# A nanobody against a biotin carboxyl carrier protein

The target is the biotin carboxyl carrier protein subunit of acetyl-CoA carboxylase from Bacteroidota.

Target sequence: MDQLIKAMGYADKKIQAFKELKAPMPGLILEIQVSEGQDIEEGDTLLILEAMKMENVIKAPGSGKVKRILLEKGAKVDKNEVIIEMA

Starting nanobody (VHH): EVQLVESGGGLVQAGGSLRLSCAASGSISSIKRIGWYRQAPGKQRVVVASIDDGGSIIYSNSVKGRFTISRDNAKNTVYLQMNSLKPEDTAVYYCWLEDDDYDDYWGQGTQVTVSS

A model of the two together, with the target as the first chain:
């Protein structure tokens, strides 16, 4: 019996907001820090993207489970290219 | 609904080539991505190559330069040309399709075995 308390109509069912993590800018993927099937929470680091000679930490904008990772370390990406899909 | 039928797998010597085909049929409204996964014994299923609806192609690093994915939109068929095969490429290869509603469809898989 988990939290039946949230069944009182205040359950935050909108925490599964995002379906795709898209590159916010062109760059090079330096690291992917999550795996397919992994549960993540808002603020978790998903990947590191090199852009403008700086490392950019890309964090989860919400919670969910990683469904598919489409790109790997070493891939070049354009802005809005999908890198990770959520379940 | 959507059915995916793979063909072209088999046994081949290292250094050889195979061409996989996947025909998609059924109630296909819109294809967001189509491509190939593989699963080696004891390993997780991983993406090999895919084509999205804008024509962008992705290859895993382990197959880049050796494998070529292509698509025949008129026949809803995707191909994987596998050249310079290595024993490490031995796996069940699955055709995979994602539609615009983010629903996944999978083929039953075709075995590729590369002997040394």

Numbering runs sequentially along each chain rather than following an antibody scheme. All structures and binding outcomes here are computed predictions, not measurements.

The site spans target strands and loops. Its basic K67 and R68 lie near acidic E20 and E85, and the chain continues through hydrophobic L70 and L71 to E72. The nanobody meets this surface with all three CDR loops and some framework. Each round changes the current lead, initially the starting design.

## Position 58 in CDR2

Round 1 tries I58Q, replacing an isoleucine that rests against target L70 and L71. The I58Q form is predicted to perform better than the starting design and becomes the current lead. Q58 keeps L71, lies against target E81, and hydrogen bonds to E81 and the V82 backbone. Its amide probably suits this polar border of the leucine patch. The framework also gains contacts: Y37 and R45 with target E36, and S60 with target E72.

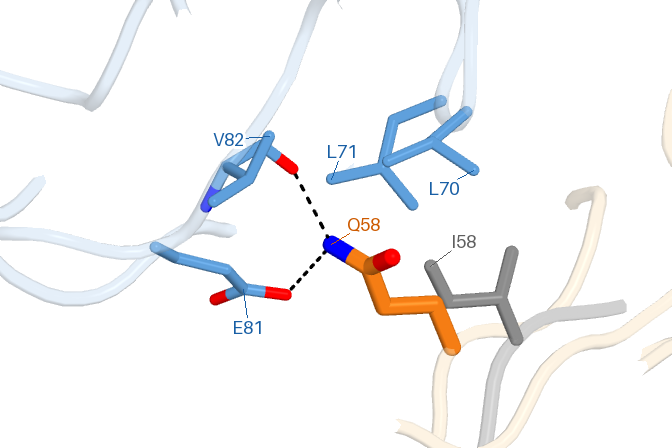
I58Q beside target L70, L71, E81 and V82, with the old side chain gray, the new one orange and target residues blue. The close-ups each come from a single predicted structure, whose polar contacts are dashed; a bond that most other predictions lack is treated as absent in the text.

## CDR1 and CDR3

Round 2 combines K32P and Y102W. In CDR1, K32 forms a salt bridge with target E20; in CDR3, Y102 touches target K19 and makes a backbone hydrogen bond to K67. According to the model, the pair sharply decreases binding and is dropped. No reliable pose emerges. Proline could distort CDR1, but this round cannot separate the changes.

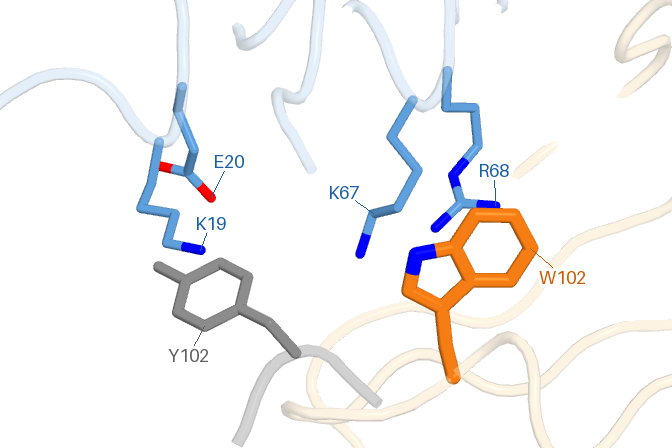
Y102W laid onto the earlier design's pose, with target K19, E20, K67 and R68.

Round 3 pairs R33H with E98R. R33 lies against target L70 and forms a salt bridge with E85, while E98 pairs with target K67 and R68 but sits near the like-charged E85. Predicted binding is severely impaired, so the current lead stays. The model cannot place this variant with confidence. Either change could be responsible: histidine is shorter and mostly neutral, and R98 would face positive charges.

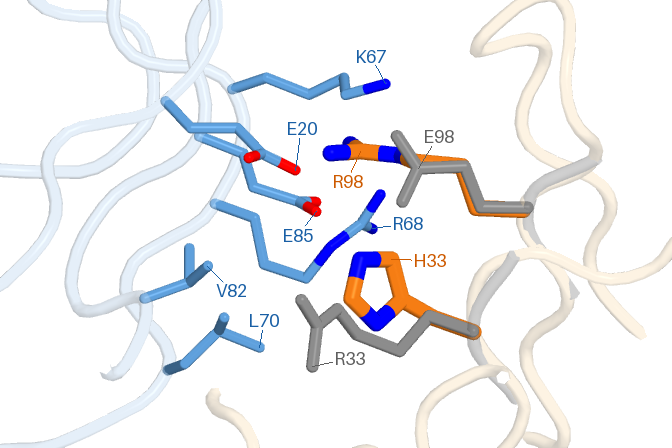
E98R and R33H laid onto the earlier design's pose, with target E20, K67, R68, L70, V82 and E85.

Round 4 tries K32R with Y102W, altering the same partners of target E20, K19 and K67 as round 2. This form is predicted to outperform the current lead, and both changes carry forward. R32 has no steady target contact, while W102 keeps the K67 backbone bond and lies against both K19 and E20. The broader ring may cover their aliphatic stems better, though neither change is isolated. Since W102 is tolerated here, proline is the likely problem in round 2.

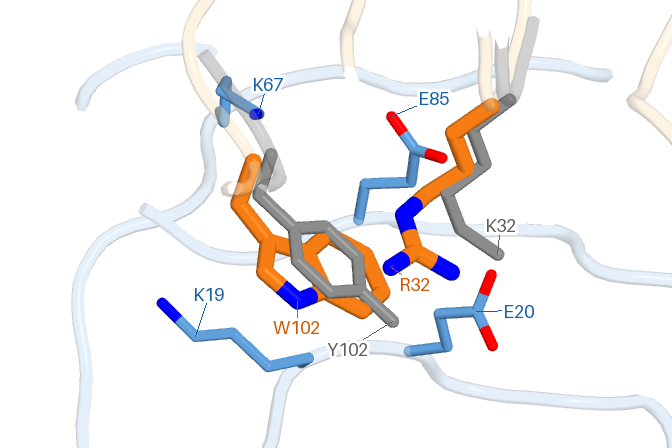
Y102W and K32R with target K19, E20, K67 and E85.

Round 5 combines R33N with W102Y, replacing the arginine at target L70 and E85 and the tryptophan at K19, E20 and K67. The model predicts a steep fall in binding, and neither change is kept. No dependable pose remains. Earlier designs dock with Y102, so suspicion falls on the short, neutral N33, without proof.

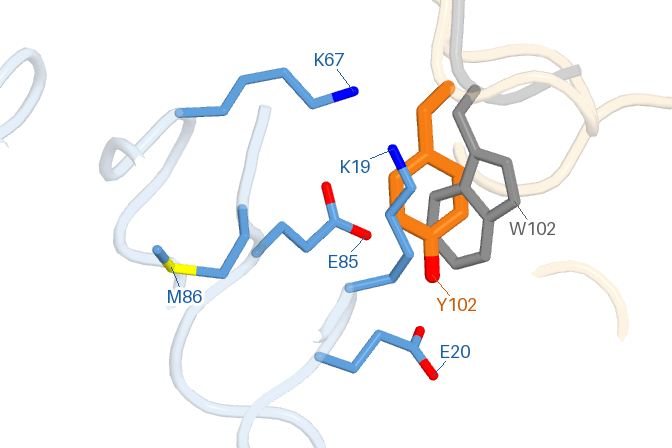
W102Y laid onto the earlier design's pose, with target K19, E20, K67, E85 and M86.

Round 6 makes E98L alone, at the glutamate paired with target K67 and R68. Computed binding is greatly weakened, and E98 stays. The variant has no convincing placement. Leucine removes the like charge near target E85, but the lost salt bridges apparently matter more.

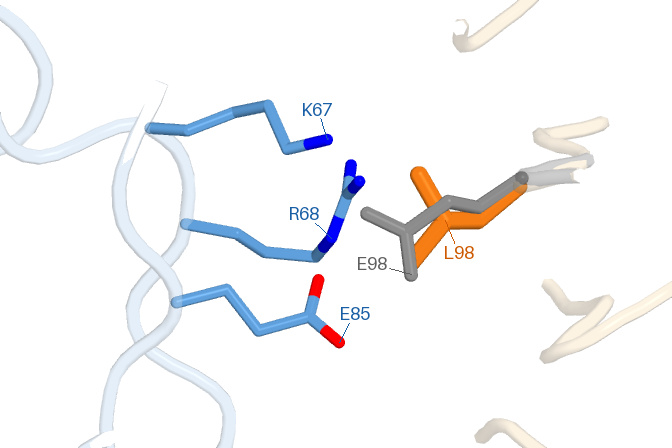
E98L laid onto the earlier design's pose, with target K67, R68 and E85.

Round 7 pairs W102Y with D104E. W102 covers target K19 and E20, while D104 rests against K67 and forms salt bridges with K67 and R68. This form is predicted to perform far worse than the current lead and is set aside. Its pose is uncertain although charge is conserved. Glutamate's extra length, the smaller ring, or both may be responsible.

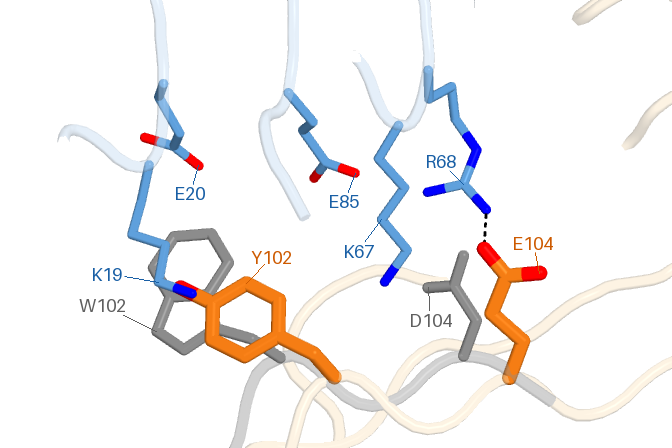
W102Y and D104E with target K19, E20, K67, R68 and E85.

## Positions 56 and 58 in CDR2

Round 8 tries S56K, at a serine with no steady target contact. According to the model, S56K increases binding, giving a new current lead. K56 forms salt bridges with target D78 and E81 and lies along E81. Lysine probably supplies the reach and charge to use an acidic loop that serine leaves unengaged.

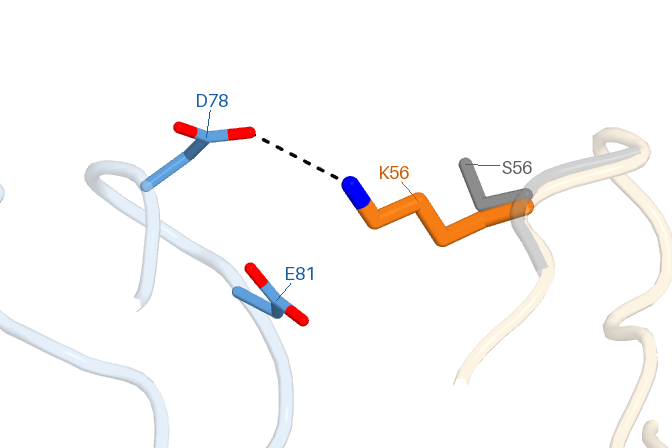
S56K with target D78 and E81.

Round 9 makes Q58E, at the glutamine that touches target L71 and hydrogen bonds to E81 and the V82 backbone. Predicted binding is badly impaired, and Q58 remains. No reliable pose is found. Glutamate has nearly the same shape, but it cannot donate the amide's hydrogen bonds and would likely repel E81.

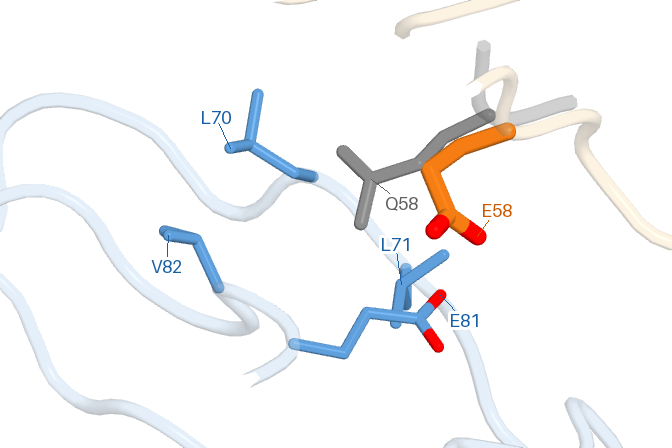
Q58E with target L70, L71, E81 and V82.

## Charged positions across the loops

Round 10 combines R33H and K56F. In the current lead, R33 forms salt bridges with target E20 as well as E85 and touches L70, while K56 pairs with D78 and E81. This form is expected to bind far less well and is discarded. The model settles on no pose. Both changes withdraw positive charge from acidic partners, so either may contribute.

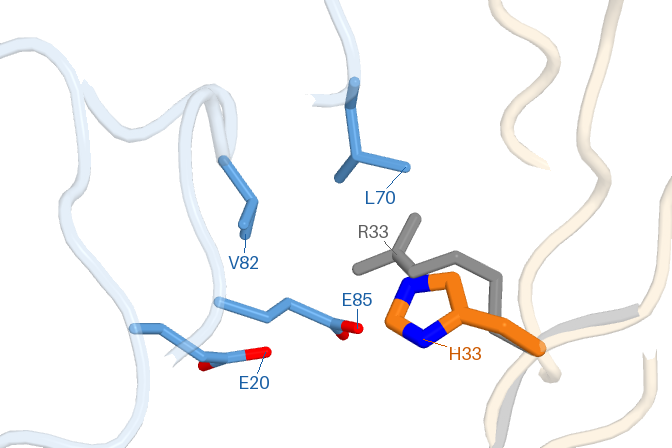
R33H laid onto the earlier design's pose, with target E20, L70, V82 and E85.

Round 11 pairs E98Q with D104G, at the acids facing target K67 and R68. The model predicts a large decrease in binding, leaving the current lead unchanged. Docking becomes unreliable, plausibly because the basic pair loses its counter-charges, although glycine could also loosen CDR3.

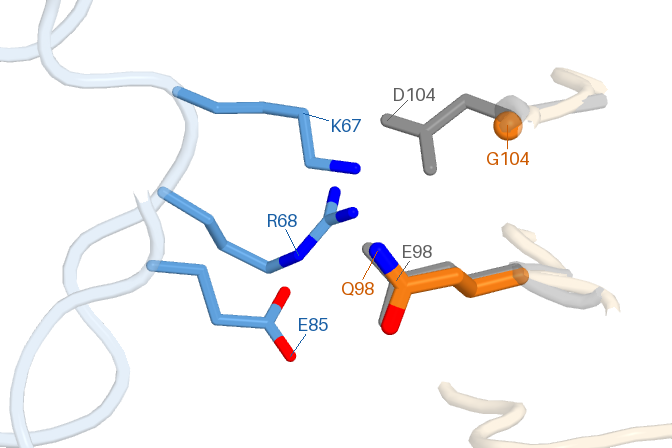
E98Q and D104G laid onto the earlier design's pose, with target K67, R68 and E85.

Round 12 tries R33I alone, at the arginine contacting target E20, E85 and L70. Modelled binding is severely impaired, and R33 stays. There is no trustworthy pose. Isoleucine might suit L70 but cannot pair with the glutamates, suggesting that arginine's charge and reach matter, as in the earlier paired changes here.

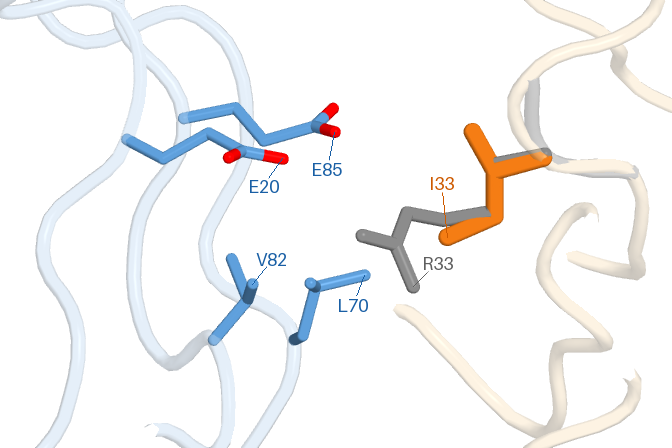
R33I laid onto the earlier design's pose, with target E20, L70, V82 and E85.

Round 13 makes D104L, at the aspartate paired with target K67 and R68. The D104L form is predicted to fall far below the current lead and is not kept. It cannot be placed confidently. As at position 98, a hydrophobic side chain seems a poor substitute for an acid beside these basic residues.

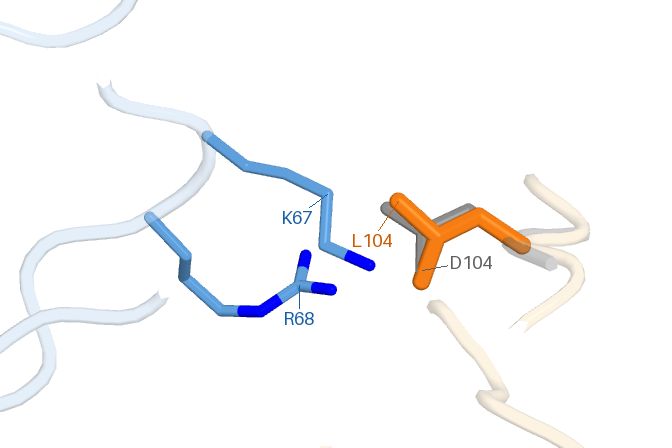
D104L laid onto the earlier design's pose, with target K67 and R68.

## CDR2 beside the target's leucines

Round 14 tries S50V, at a serine that only grazes target L70. According to the model, S50V greatly decreases binding, so serine stays. No clear pose results. So slight a contact does not explain the loss, though branched valine may crowd the site.

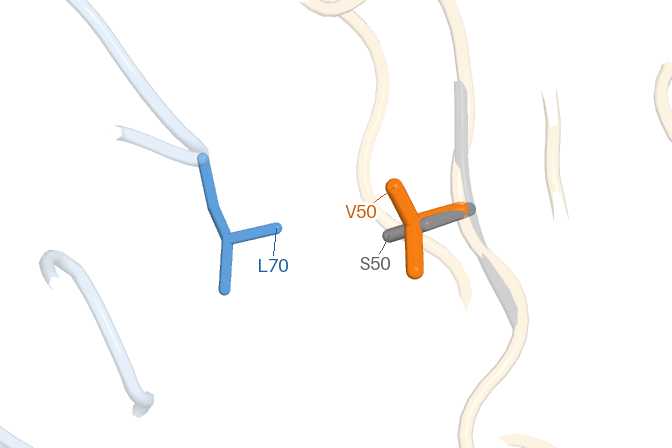
S50V laid onto the earlier design's pose, with target L70.

Round 15 makes Y59F, at a tyrosine in marginal contact with target L71. Predicted binding is roughly preserved, and the current lead retains Y59. F59 brushes L71 just as lightly, suggesting that the hydroxyl contributes little.

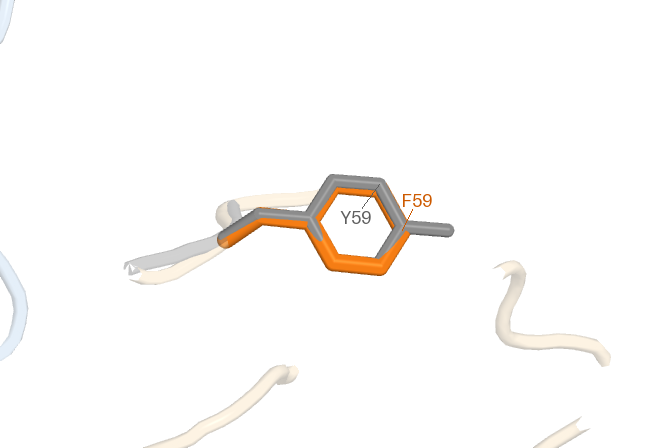
Y59F, with no target residue close enough to draw.

Round 16 tries S50T, again at the serine skimming target L70. This form is predicted to perform much worse than the current lead and is dropped. Its pose is unresolved. Threonine keeps a hydroxyl but branches like valine, so bulk or branching is the likelier difficulty.

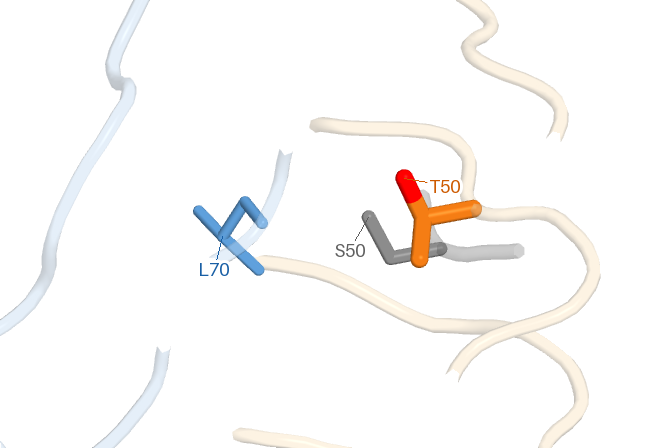
S50T with target L70.

## The whole interface

The best design is the lead from round 8, carrying K32R, S56K, Q58 from I58Q, and Y102W. It is predicted to bind far better than the start, with moderate confidence in the interface.

Final sequence: EVQLVESGGGLVQAGGSLRLSCAASGSISSIRRIGWYRQAPGKQRVVVASIDDGGKIQYSNSVKGRFTISRDNAKNTVYLQMNSLKPEDTAVYYCWLEDDDWDDYWGQGTQVTVSS

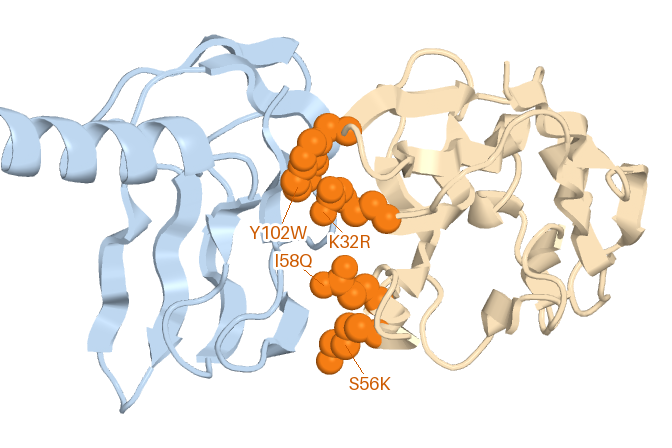
The final complex, with the target pale blue, the nanobody pale orange and side chains that differ from the start as orange spheres.

The predictions favor matching this target's charges patch by patch. Nanobody E98 and D104 supply acids for target K67 and R68, while long, basic R33 reaches target E20 and E85, and K56 reaches D78 and E81. Position 58 favors a neutral amide beside target L71, E81 and V82.

Around these, nanobody W96, Y37 and V47 lie against target R68, and W102 covers K19 and E20, though its benefit is only seen alongside R32. Framework Y37, Q44 and R45 engage target E36, and S60 and N61 engage E72. Position 59 accepts tyrosine or phenylalanine.

The predictions favor keeping serine at 50, and avoiding hydrophobic replacements at 33, 98 and 104, an acid at 58, and probably proline at 32.